# Designing an antibody Fv against a bacterial N-acetylmuramoyl-L-alanine amidase

Target amidase: MRTIKYIVLHCTATSQTTTIESIKRFWREKLGWKNVGYHYIIKADGEIVQLADLNTISNGVKGHNRYSVHIAYIGGVEKGKAVDNRTVHQKASQVKLLRELQAKYPTAEILGHRDLSPDLNGDGIISPHEWTKECPSFDVKQWLKEINF

Starting Fv, numbered sequentially along each chain: VH: DVQLQESGPSLVKPSQTLSLTCSVTGDLIALLYASWIRKFPGNRLEYMGYVAYFGDYLYNPSLKSRISITRDTSKNQYYLDLNSVTTEDTATYYCANLLGHYWGQGTLVTVSA VL: DIVLTQSPATLSVTPGNSVSLSCRASQSVGTDLHWYQQKSHESPRLLIKYASRRASGIPSRFRGRGRGTRFRLSINSVETEDFGMYFCQQDDDFPFTFGGGTKLEIK

Structure prediction before any mutation:
Amino acid sequence: MRTIKYIVLHCTATSQTTTIESIKRFWREKLGWKNVGYHYIIKADGEIVQLADLNTISNGVKGHNRYSVHIAYIGGVEKGKAVDNRTVHQKASQVKLLRELQAKYPTAEILGHRDLSPDLNGDGIISPHEWTKECPSFDVKQWLKEINF
Amino acid sequence: DVQLQESGPSLVKPSQTLSLTCSVTGDLIALLYASWIRKFPGNRLEYMGYVAYFGDYLYNPSLKSRISITRDTSKNQYYLDLNSVTTEDTATYYCANLLGHYWGQGTLVTVSA
Amino acid sequence: DIVLTQSPATLSVTPGNSVSLSCRASQSVGTDLHWYQQKSHESPRLLIKYASRRASGIPSRFRGRGRGTRFRLSINSVETEDFGMYFCQQDDDFPFTFGGGTKLEIK
């Protein structure tokens, strides 16, 4: 059983129409990954798809993966720009999933990918997206305050 | 490490199609979004457009009827086609990732009779 | 299209001194304003992303600030390798656009 320090929110840095299958193919064929990038992906309609068991390490944030659970929503880019384009359904699914994971990992800190990125020292190219300084395209801690999480 | 490299003709005649290739090697994360940018004599930069690995694209409206940006995911290559060129299309052409962290070395294309 | 106006067009400086470059947008771009350096015979190099965030490997003497329509790039204690062209670029609205550039040259 892995000790979990972080529950990390991501976007896929894609349009909302991108399929999970095409993203998985990119990881395998272009990045050479044997592991998935996230434990969960949330589709535009809010469907939560689990890609890996919570005891498996996924490749969400270099240097932090051993003790992190990674959740991504499909989206985060629109017209070539990082944007919070989460649907109402994706937001609801994020809250549901975060509540379940927080119950399982009560001491884990919930944050966004960019909150772990040392953007000033240039380590942001290890993510499967070039968007590590923007990912998940919204301020997670501020959002959690706004929704009284 | 990421390497982007432009290739194609350095001289194109007016009314022809300018065709360039951008090859990506090293860390292929750079394939997610690829852009073409050109620099005219006199240091004016123009963003031409981008294509995503997954297929989404946008073209500068000033070039929309003449430009096509495509990709071949099996070859790790992106392409620029610019139709009906004139001498005003003489520029150094760059491929770059959309976020601007990685640029090719650039290729000068002269449009001349 | 959003027009970015850079000033001055040319800035002469003795190494060791500090400079500030301006970029003004024709409409608000929020913080979606980025700075590039281009030296002779080189490709553009990203210096500052999102108005104030230094890109990977960029020395701390480069600092960006601004929001909305007015942005500045500061270079503290200019070094000889800093001479060249500097461009601002916005990606708030497509088509993305560049400023006309500021040439930083030795005094």

All structures and binding effects here are inferred by computation, not observed.

## 1. Light K49→A

The model suggests that light K49→A leaves affinity far lower than before. This framework lysine has no steady target contact in the starting design, yet with alanine the Fv cannot be placed reliably on the target. The contacts do not explain the loss, and the starting design remains the current lead.

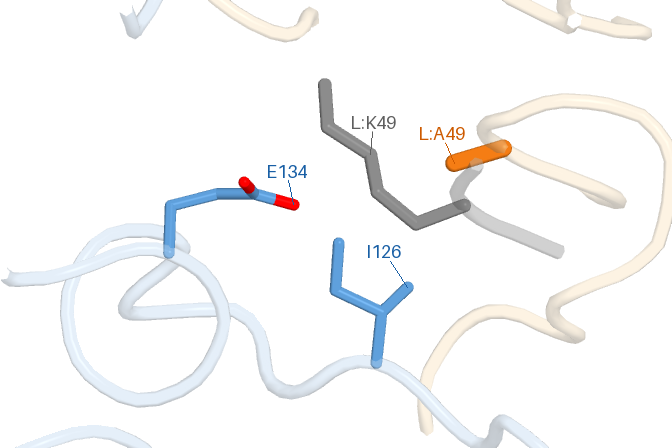
Light K49→A near target I126 and E134, with the old side chain gray, the new one orange and target residues blue. Throughout, dashed lines are the polar contacts of just the one model drawn; the description keeps to bonds found in a majority of the models.

## 2. Heavy I29→L, heavy L58→G and light D32→N

The predicted effect of these substitutions on binding is strongly negative. In the current lead, heavy I29 rests against target L31 and H129, heavy L58 lies along target K79, and light D32 forms a salt bridge with target K81. The variant has no dependable pose and is dropped. Changed branching, a missing side chain or a lost charge could each contribute.

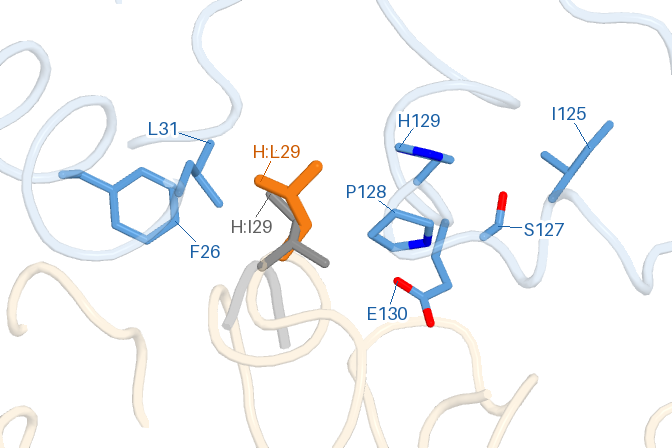
Heavy I29→L with nearby target residues, including L31 and H129.

## 3. Heavy Y50→F

Heavy Y50→F is predicted to make the Fv bind no differently. This CDR-H2 ring still meets target K79 and G80 but loses its hydrogen bond to the G80 backbone. Small changes elsewhere, including a new bond from heavy H101 to the target S127 backbone, may compensate. The hydroxyl appears dispensable, but the current lead stays.

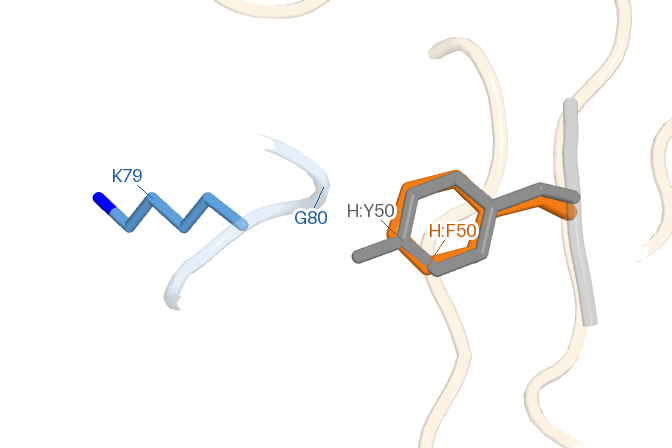
Heavy Y50→F beside target K79 and G80.

## 4. Heavy F54→V

If heavy F54→V is made, binding is likely to be much poorer. The CDR-H2 phenylalanine nestles among target T14, T18, S22, I23 and F26, whereas the valine variant finds no convincing pose. Valine is also hydrophobic but probably too short to fill this site. Phenylalanine is kept.

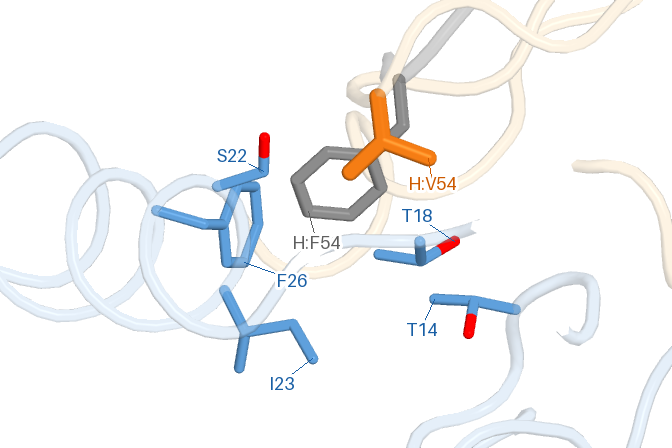
Heavy F54→V amid target T14, T18, S22, I23 and F26.

## 5. Heavy G100→Y

Calculations indicate that heavy G100→Y favors complex formation. The CDR-H3 glycine has no steady contact, while tyrosine reaches target H129 and W131, whose rings plausibly suit an aromatic partner.

The pose also shifts. Heavy L99 gains target V77, heavy H101 gains target E130, heavy Y33 trades target W131 for G80, and heavy Y50 lets go of target G80. This variant becomes the current lead.

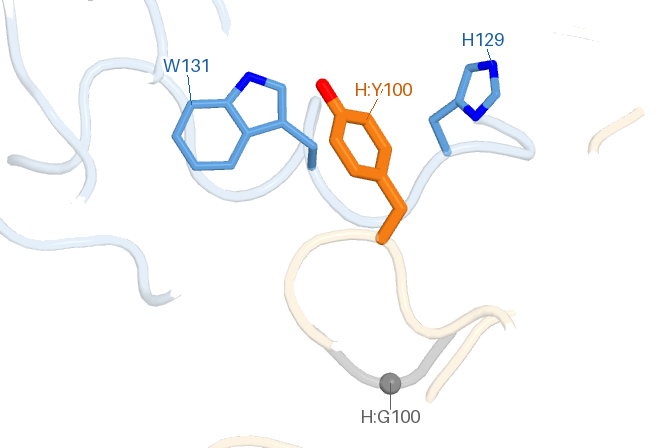
Heavy G100→Y by target H129 and W131, with the old binder overlaid on the new pose.

## 6. Light F96→W

The model suggests that light F96→W raises affinity. In the shifted pose, either CDR-L3 ring lies against target K79, so no new partner accounts for the gain. The larger indole may cover more of the lysine's hydrocarbon stem. Tryptophan is carried forward.

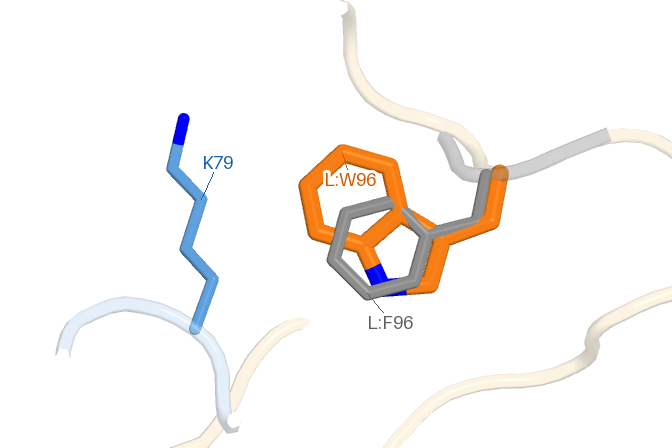
Light F96→W beside target K79.

## 7. Heavy L28→V, Y50→N and F54→Y

The computed effect of these heavy-chain substitutions on binding is strongly negative. V28 still touches target K30, Y54 keeps the phenylalanine's partners, and N50 replaces packing against target K79 with a hydrogen bond to its backbone.

Elsewhere, heavy D56 gains a bond to target S15, but CDR-H1 loosens: heavy D27, I29 and Y33 lose their links to target H129, L31 and the A13 backbone, respectively. That loosening may underlie the decline, though no single substitution can be blamed. The current lead is unchanged.

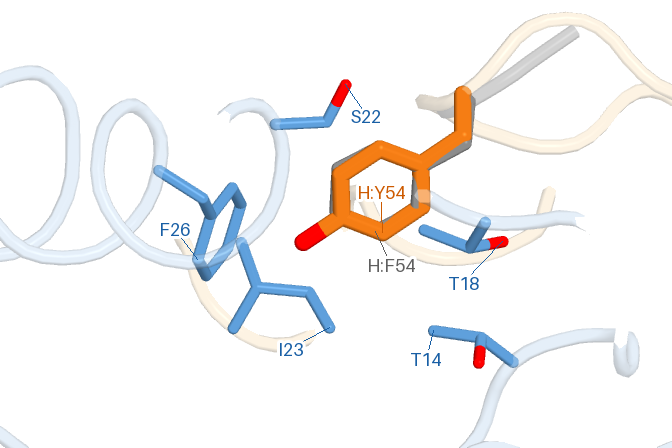
Heavy F54→Y amid target T14, T18, S22, I23 and F26.

## 8. Heavy L31→G

Heavy L31→G is predicted to make the Fv bind worse. The CDR-H1 leucine leans on target K30, a contact glycine cannot keep, and heavy Y102 also stops packing against target H129. Lost nonpolar surface and a more flexible loop are both plausible causes. Leucine stays.

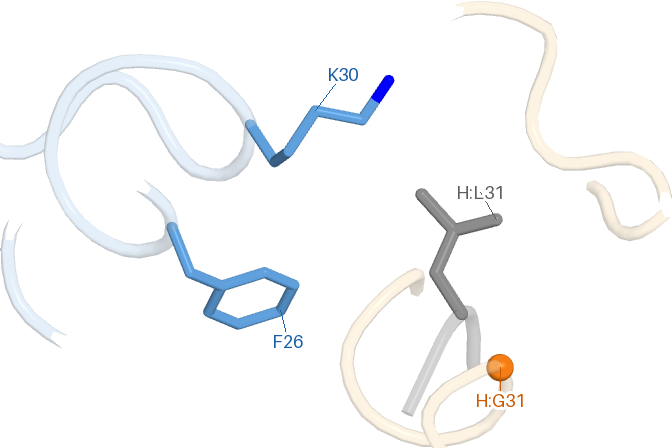
Heavy L31→G near target F26 and K30.

## 9. Heavy I29→E, L58→D and H101→Y

With these heavy-chain substitutions, binding is likely to be better. In CDR-H2, D58 turns a packing contact with target K79 into a salt bridge. E29 keeps the contact with target L31, and Y101 keeps the one with target E130. Light L46 also reaches target E130, while heavy L28 leaves target K30.

The new charge pair is an appealing explanation, but its contribution is not isolated. All three substitutions enter the current lead.

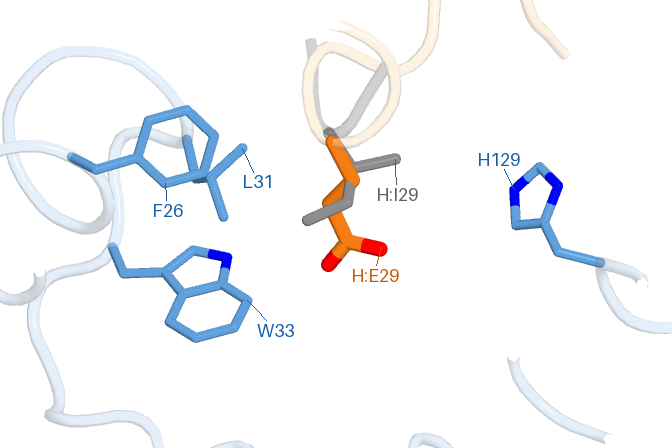
Heavy I29→E near target F26, L31, W33 and H129.

## 10. Heavy D56→E

Calculations indicate that heavy D56→E is neutral toward complex formation. Either acid only grazes target S15, so the extra length seems to offer little at this edge of CDR-H2. Heavy L99 picks up target G80 without evident benefit, and aspartate is retained.

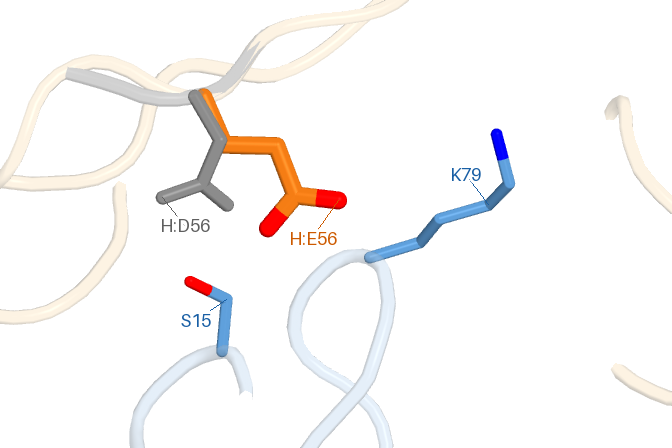
Heavy D56→E near target S15 and K79.

## 11. Light D93→S

The model suggests that light D93→S leaves affinity about where it was. Neither side chain holds a contact with the target, which probably explains why this CDR-L3 charge is expendable. The current lead stands.

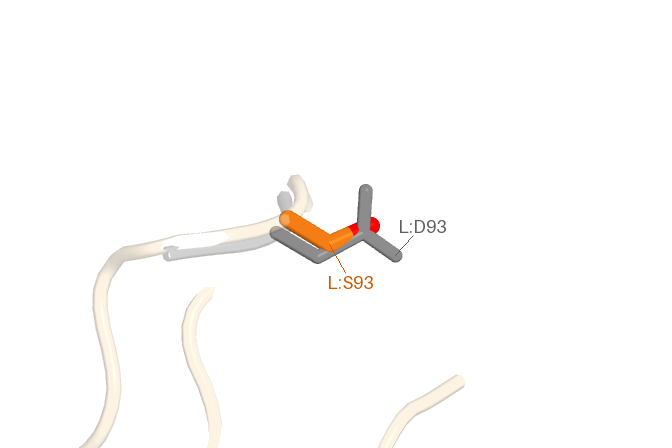
Light D93→S, with no target residue close enough to draw.

## 12. Heavy L32→I

The predicted effect of heavy L32→I on binding is neutral. Leucine in CDR-H1 packs against target F26, while isoleucine merely brushes target A13, and heavy L99 gains target G80. Heavy Y53 and F54 also cover target F26, perhaps cushioning the loss. The substitution is not adopted.

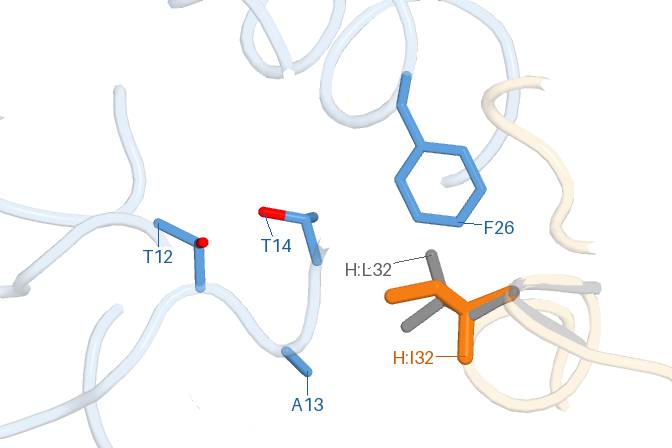
Heavy L32→I near target T12, A13, T14 and F26.

## 13. Heavy Y100→F, light D32→N and light W96→P

These substitutions are predicted to make the Fv bind far worse. Heavy F100 loses the tyrosine's hold on target H129 and W131. Light N32 gives up the salt bridge to target K81, and light P96 loses the packing against target K79 and K81.

Heavy L98 and L99 find new partners, but heavy D27 and E29 detach from target H129 and L31. With several anchors disturbed together, the damage cannot be assigned to one. The variant is set aside.

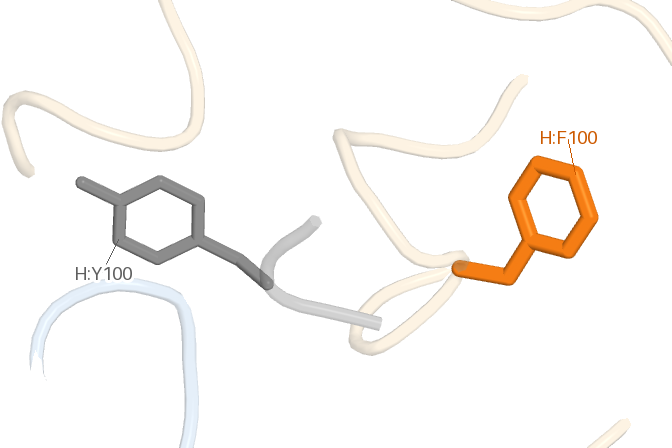
Heavy Y100→F, with the old binder overlaid on the new pose and no target residue close enough to draw.

## 14. Heavy L31→A, heavy D58→E and light W96→F

If these substitutions are made, binding is likely to be poorer. Heavy E58 preserves the salt bridge to target K79, but heavy A31 loses target K30, and light F96 only skims target K79 and K81. Variants 6 and 8 suggest that the two smaller side chains are responsible, though this combination cannot prove it. The current lead is kept.

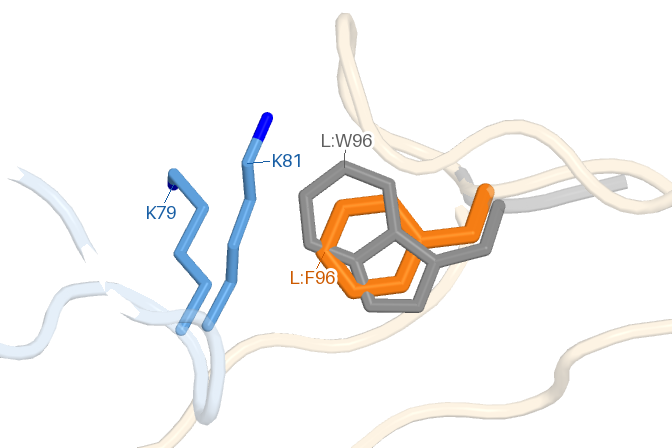
Light W96→F beside target K79 and K81.

## What the predictions favor

The best design is variant 9, predicted to bind far better than the start, with a confidently modelled interface. It carries heavy I29→E, L58→D, G100→Y and H101→Y, plus light F96→W.

Final Fv: VH: DVQLQESGPSLVKPSQTLSLTCSVTGDLEALLYASWIRKFPGNRLEYMGYVAYFGDYDYNPSLKSRISITRDTSKNQYYLDLNSVTTEDTATYYCANLLYYYWGQGTLVTVSA VL: DIVLTQSPATLSVTPGNSVSLSCRASQSVGTDLHWYQQKSHESPRLLIKYASRRASGIPSRFRGRGRGTRFRLSINSVETEDFGMYFCQQDDDFPWTFGGGTKLEIK

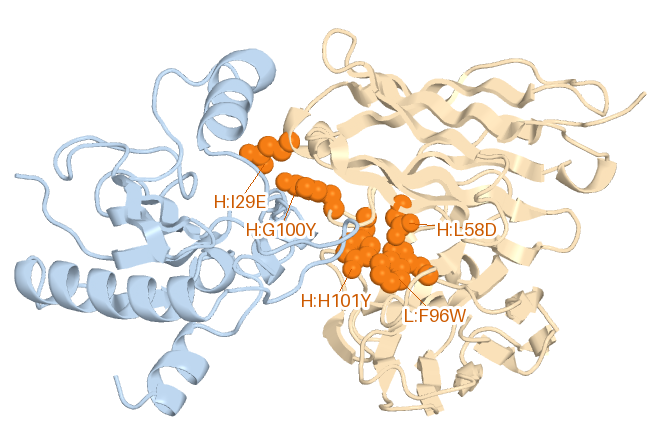
The final complex, with the target pale blue, the binder pale orange and side chains that differ from the start as orange spheres.

The predictions favor aromatic bulk at heavy 54 for the target patch around I23 and F26, and tyrosine at heavy 100 against target H129 and W131. Target lysines appear to reward both cover for their stems and acids for their tips. Heavy L31 covers target K30, and light W96 covers target K79 and K81, while heavy D58 pairs with target K79 and light D32 and D91 with target K81.

The target's acidic E130 and E134 suit basic partners. In the final model, light K49 forms salt bridges with both, and light R53 with E134.

The substitutions to avoid are those that shrink heavy F54, heavy L31, light W96 or light K49. Neutralizing light D32 is also suspect, though it appears only in combinations. Conservative changes at heavy 32, 50 and 56, and loss of the charge at light 93, are tolerated but bring no predicted gain.